# Designing a minibinder for a SnoaL-like domain-containing protein

The target is a SnoaL-like domain-containing protein.

Target sequence: MTSTTTALPAIVTEHIAAVNAFDTERIAATFAPDAYVNDNRREIWGTDAIRAFLAKEFVGDRVTMKVREVVDHHGDIIVRAEYDGDYDKTGLPEPLIMTSYIALRDDRISSLTIIRNQPSPY

Starting binder: SRMTFRELAEDLFEDFLAVVKGRKRRRPDYEATFENFVEFAEEVLENRPPNYEEFLRALREVFEENKERLR

Co-folded model of the target and the binder:
Amino acid sequence: MTSTTTALPAIVTEHIAAVNAFDTERIAATFAPDAYVNDNRREIWGTDAIRAFLAKEFVGDRVTMKVREVVDHHGDIIVRAEYDGDYDKTGLPEPLIMTSYIALRDDRISSLTIIRNQPSPY
Amino acid sequence: SRMTFRELAEDLFEDFLAVVKGRKRRRPDYEATFENFVEFAEEVLENRPPNYEEFLRALREVFEENKERLR
Repeated sequence: MTSTTTALPAIVTEHIAAVNAFDTERIAATFAPDAYVNDNRREIWGTDAIRAFLAKEFVGDRVTMKVREVVDHHGDIIVRAEYDGDYDKTGLPEPLIMTSYIALRDDRISSLTIIRNQPSPY
Repeated sequence: SRMTFRELAEDLFEDFLAVVKGRKRRRPDYEATFENFVEFAEEVLENRPPNYEEFLRALREVFEENKERLR
């Protein structure tokens, strides 16, 4: 396993650009029709649910992603990013770091698993 | 945070399950290993715990107790 920086696949670059543009349909277009999202242990299946999730919790909260690290590991594209936005920050670390595990199929995102990084517990 | 190493390891394992589920959508025969779990923990922790050897033992205990859930 290596933790070297890797180039983002074009579809992942587009996904992040769409998030930062607050463009729900553009973000949704980067997903496969049968895509799966796991957001902090909440499972979200299929296009309609994913679109609603993006509109409400990403675009609606004006979430931005500042990419810190990208690695390719076990067939996943792993994106470590600093998140900001208009969401309720009570009880959340600052900065909020999320690690996203992205699987691709047919040049589309087939699964996206978003893990909230743990700040130092000690 | 007042989490014990065991509680932290258990919390990390739940997140790891989500990652493994996503990974298996592309690679159905993927078999998660303890080394994969340690790599995951290192990817999502901002800072290493101060007694890292004790933390690794907690990760191993949790992994061995729960690995059937990864199949």

All structures and outcomes here are computed predictions rather than measurements, and real binding may differ.

## The two helices against the target's strands

The first candidate makes the binder replacements D15F+R23H, both in helix 1. D15 forms a salt bridge with target R41 and touches I115, while R23 pairs with target D76 and leans on H74. The candidate is predicted to fall far short of the starting design, which remains the reference, meaning the best design so far. The model cannot place it with confidence. Losing both salt bridges is a plausible cause, though neither replacement can be singled out.

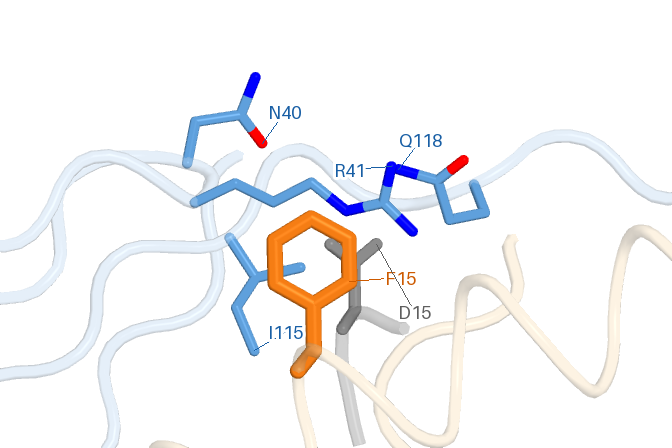
D15F near target R41, I115 and Q118, with the old side chain in gray, the new one in orange and target residues in blue. Each close-up shows one of several predicted models, with close polar atoms joined by dashes; some don't hold up in repeat predictions, and the text doesn't count them.

V19W changes a helix 1 valine that rests against target Y101 and I115. Compared with the reference, it produces much looser predicted binding. The tryptophan keeps Y101, reaches target H73 and hydrogen-bonds to D76, but leaves I115. The site probably suits a compact hydrophobic side chain better than a broad ring.

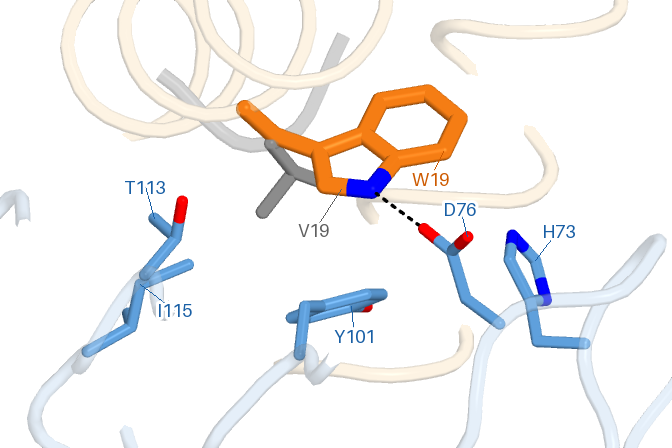
V19W with target H73, D76, Y101 and I115.

In F40Y+L45T, helix 2's F40 shares that Y101 and I115 patch, and the loop residue L45 touches target Q118. The predicted result is a large loss. T45 still meets Q118, but Y40 keeps only Y101. A hydroxyl may be unwelcome on this hydrophobic patch, although the threonine could also contribute.

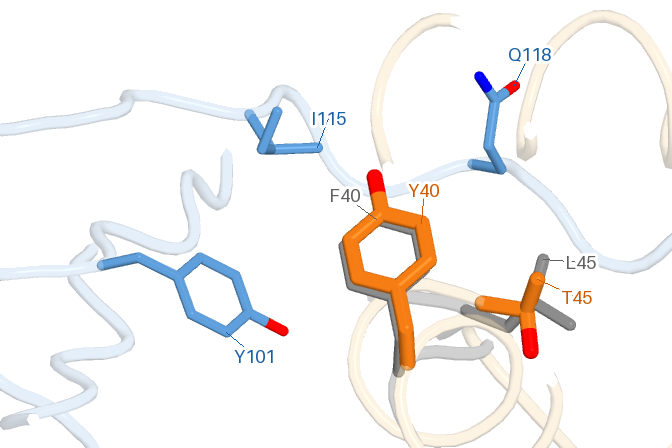
F40Y+L45T with target Y101, I115 and Q118.

E46D shortens a well-connected loop residue. E46 forms a salt bridge with target R80, hydrogen-bonds to N117, touches I97 and P119, and pairs backbone to backbone with Q118. The expected effect on binding is neutral. D46 retains only the backbone bond and the P119 contact, suggesting that glutamate's extra reach adds little. Ties leave the reference unchanged.

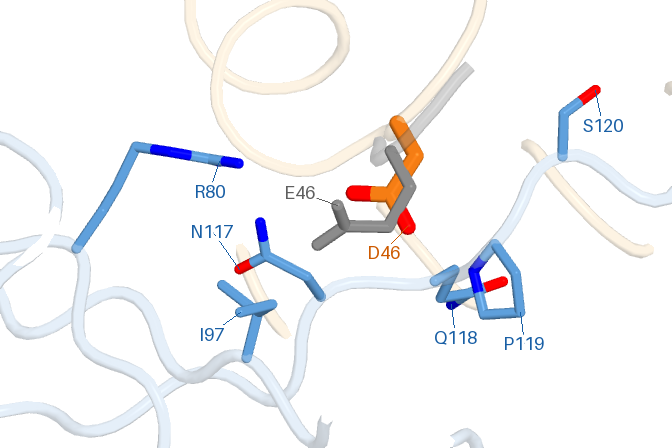
E46D with target R80, N117, Q118 and P119.

Next is K21A+F40I. K21 lies against target Y36 and W45 and pairs with the target's E43, while F40 covers Y101 and I115. Predicted affinity holds roughly steady. A21 only grazes Y36, and I40 contacts Y101. The lysine's salt bridge looks dispensable, and since I40 also gives up I115, that loss alone seems not to explain the F40Y+L45T result.

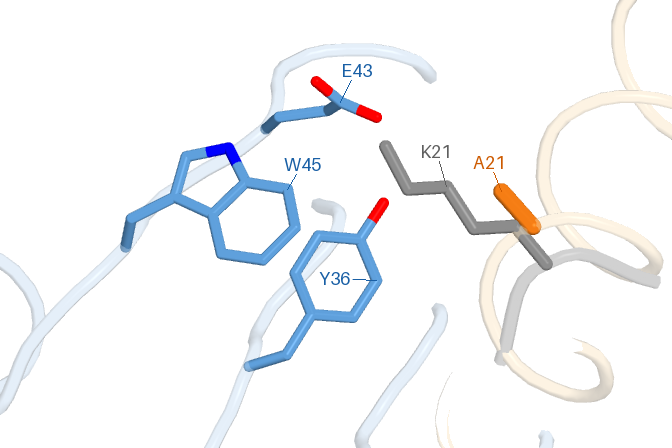
K21A with target Y36, E43 and W45.

R23A+E46I replaces the binder's salt-bridge partners for target D76 and R80. This candidate is predicted to underperform the reference. A23 hardly reaches D76, though binder R26 picks up that pairing, and I46 keeps the backbone bond to target Q118. Because E46D sheds its salt bridge without evident cost, R23A is the likelier cause, but it is not tested alone.

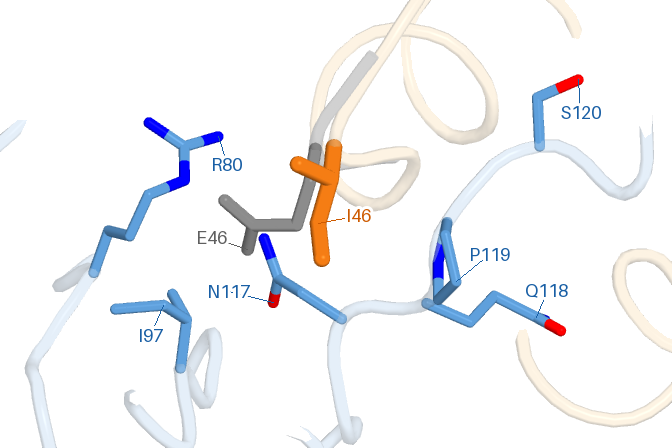
E46I with target R80, N117, Q118 and P119.

## The binder's N-terminus and the central face

F5P sits at the start of helix 1, where F5 lies against target Y122 and hydrogen-bonds to it through the backbone. Compared with the reference, it produces tighter predicted binding, and F5P is carried forward. P5 still touches Y122, but the hydrogen bond disappears, as does one from binder M3. The contacts do not explain the gain; proline may help by stiffening the beginning of the helix.

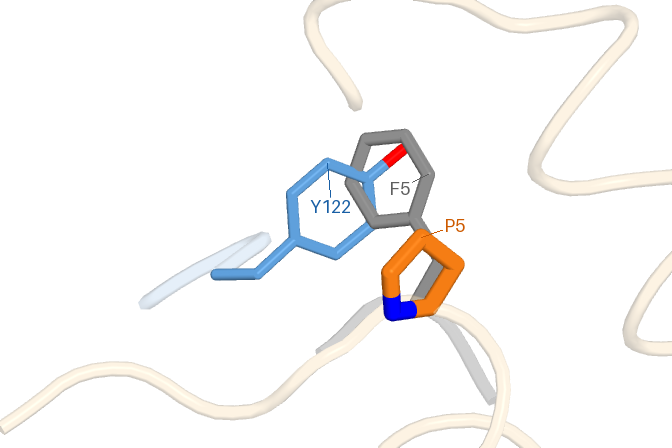
F5P beside target Y122.

A18P falls in the body of helix 1, where alanine lightly brushes target N38 and T113. The prediction is a large loss. P18 presses against both and against target Y36, while binder V19 loses I115. Proline cannot donate a backbone hydrogen bond, which matters little in a helix's first turn but probably distorts the helix here.

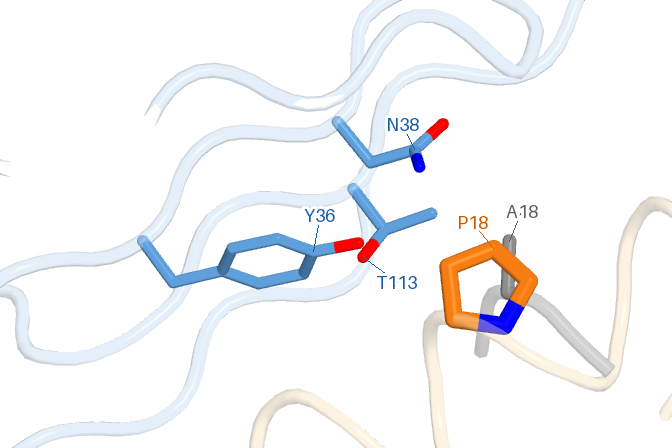
A18P with target Y36, N38 and T113.

F40W+E46K enlarges the ring on target Y101 and I115 and reverses a charge lying along target N117, Q118 and P119. The modelled effect on binding is strongly detrimental. W40 hydrogen-bonds to Y101 but leaves I115. K46 loses the backbone bond to Q118 and pairs with target E69, close to the positive R80. Bulk, charge repulsion or both may be shifting the binder.

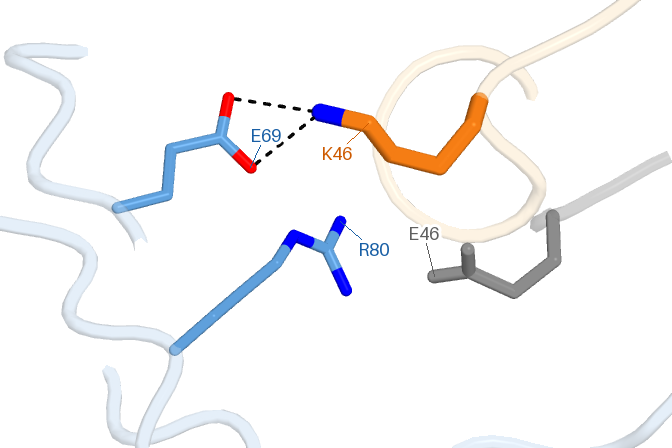
E46K with target E69 and R80, the old binder laid onto the new pose.

R2E+P5L changes two residues near target Y122, which R2 skims and P5 rests against. Predicted affinity worsens. E2 has no lasting contact, and L5 only brushes Y122. A weaker hold on the target's tail may be responsible, but the two replacements cannot be separated here.

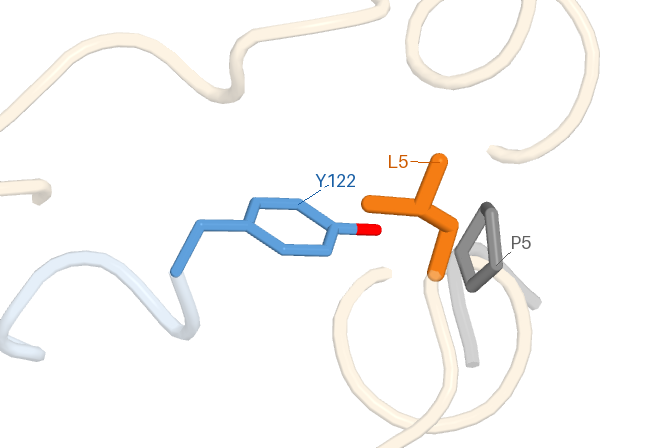
P5L beside target Y122.

T33S alters a residue in the loop between the helices that makes no stable target contact. It is predicted to match the reference. Serine finds no partner either, which likely explains why this conservative replacement matters so little.

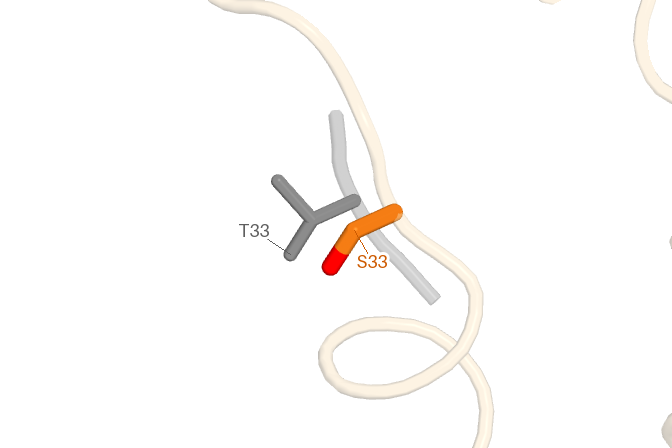
T33S, with no target residue close enough to draw.

P5L+G22A replaces the proline on target Y122 and a helix 1 glycine that just reaches target S111. Together they produce about equivalent predicted binding. L5 grazes target P121, and A22 grazes S111 and T113. This points toward R2E as the trouble in R2E+P5L, unless G22A is offsetting a cost of the leucine.

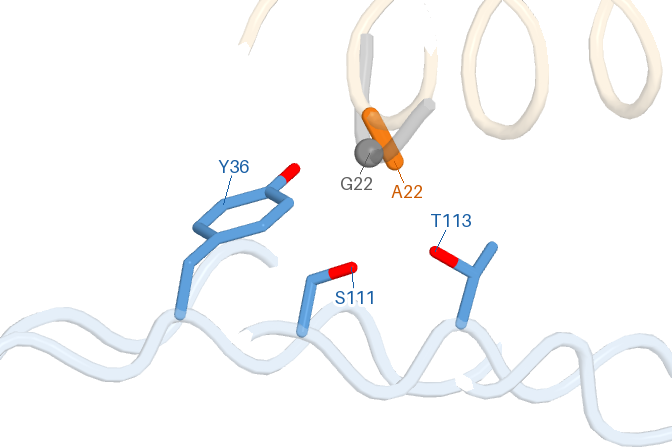
G22A with target Y36, S111 and T113.

## Around target R41 and the end of helix 2

In E14K+V44Y, E14 lies against target R41, while V44 ends helix 2, touching target I115 and N117 and pairing its backbone with Q118. The computed outcome is a large loss. K14 puts a positive charge beside R41. Y44 keeps the backbone bond and spreads onto target T99 and Y101, while the binder's E43 loses its hydrogen bond to Y101 and V19 loses I115. Both repulsion and crowding are plausible causes.

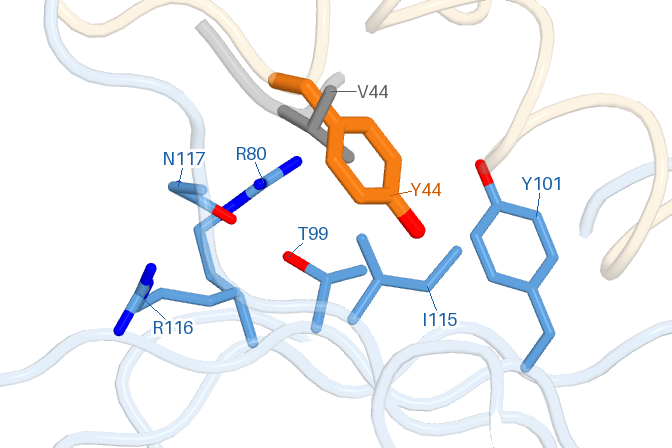
V44Y with target T99, Y101, I115 and N117.

A18N+R25I changes the alanine near target N38 and T113, along with an arginine that pairs with target D34, bonds to the D34 and S110 backbones and lies across Y36 and W45. The expected effect on binding is neutral. N18 hydrogen-bonds to N38, and I25 keeps both aromatic contacts. The new bond, or relief from the nearby positive charge of target R105, may balance what the arginine supplied.

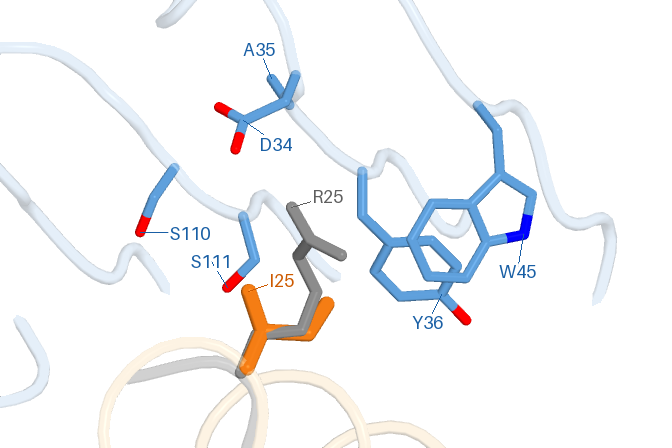
R25I with target D34, Y36, W45 and S110.

D11Y+V44K replaces an aspartate that forms a salt bridge with target R41 and a hydrogen bond with Q118, plus the valine on I115 and N117. Predicted affinity drops sharply. Y11 keeps a backbone bond to R41 but cannot pair with its charge. K44 hydrogen-bonds to target T99, sits near the positive R80 and loses the backbone bond to Q118. Either disruption could account for the drop.

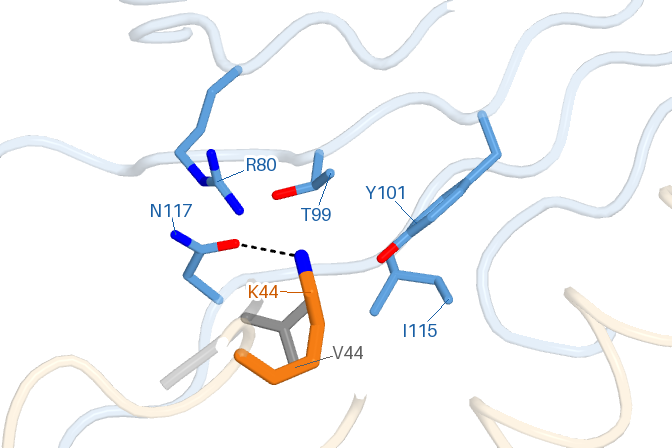
V44K with target R80, T99, I115 and N117.

## The interface rim and the target's tail

In N36D+N51G, helix 2's N36 hydrogen-bonds to target H74, while the loop residue N51 has no consistent partner. The candidate is predicted to be on a par with the reference. D36 makes only faint contact with H74, and G51 remains free, so that hydrogen bond appears unimportant.

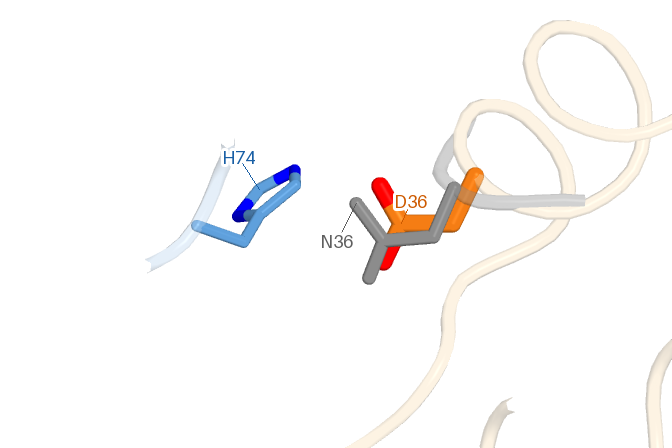
N36D beside target H74.

R26Q+N47Y changes the end of helix 1, where R26 bonds to the backbone of target G75, and the loop after helix 2, where N47 bonds to the backbone of target P119. The pair produces much tighter predicted binding, and both replacements join F5P in the reference. Q26 touches target A103 and bonds to the L104 backbone. Y47 lies along target P119, S120, P121 and Y122. Aromatic rings stack well against prolines, making the tyrosine an appealing explanation, though Q26 may share the credit.

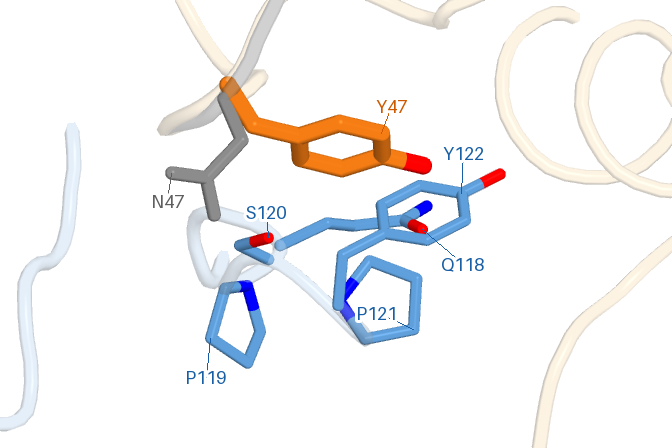
N47Y with target P119, S120, P121 and Y122.

Y47D+P50E puts acids in place of that tyrosine and a loop proline resting on target Y122. The modelled effect on binding is detrimental. D47 merely skims target Q118 and P119, and E50 has no steady contact. This fits the idea that the target's tail prefers rings to small or flexible charged groups.

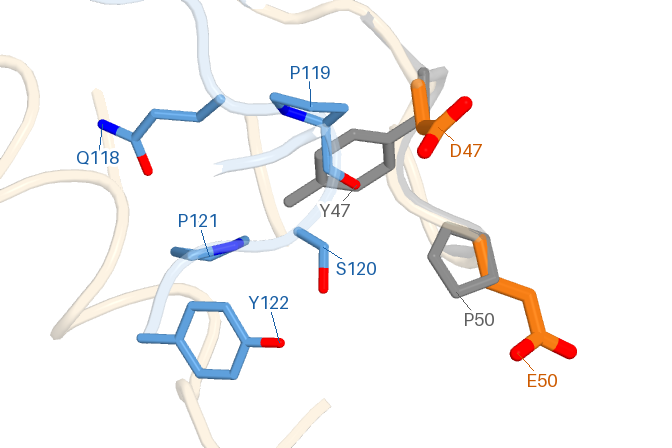
Y47D+P50E with target Q118 through Y122.

## The whole interface

The best design overall carries F5P+R26Q+N47Y. It is predicted to bind far better than the starting design, and its interface is modelled with confidence.

Final binder: SRMTPRELAEDLFEDFLAVVKGRKRQRPDYEATFENFVEFAEEVLEYRPPNYEEFLRALREVFEENKERLR

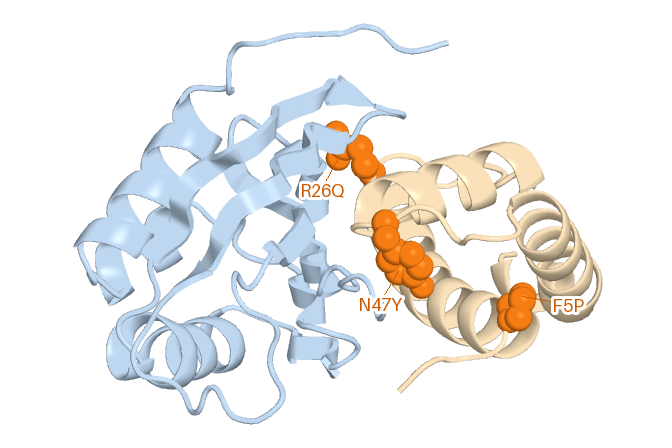
The final complex, with the target in pale blue, the binder in pale orange and the side chains of F5P+R26Q+N47Y as orange spheres.

The predictions favor a closely fitted hydrophobic center, with binder V19, F40 and V44 over target Y101 and I115. Valine suits positions 19 and 44, and phenylalanine suits 40, where isoleucine also appears tolerable. Every candidate that enlarges one of these fares much worse, although only V19W does so in isolation. Beside this center, the favored designs keep the backbones of binder positions 44 and 46 paired with target Q118.

Around it, the predictions favor complementary charge: acids at binder positions 11, 14 and 15 near target R41, and arginine at 23 for target D76, all inferred from paired replacements. At the edges, they favor proline at binder position 5, and glutamine at 26 together with tyrosine at 47 along the target's proline-rich tail. Binder positions 21, 25, 33, 36 and 51 look more forgiving. The model disfavors extra bulk in the center, proline within helix 1 at position 18, lysines facing target R41 or R80, and acids in place of the rings that meet the target's tail.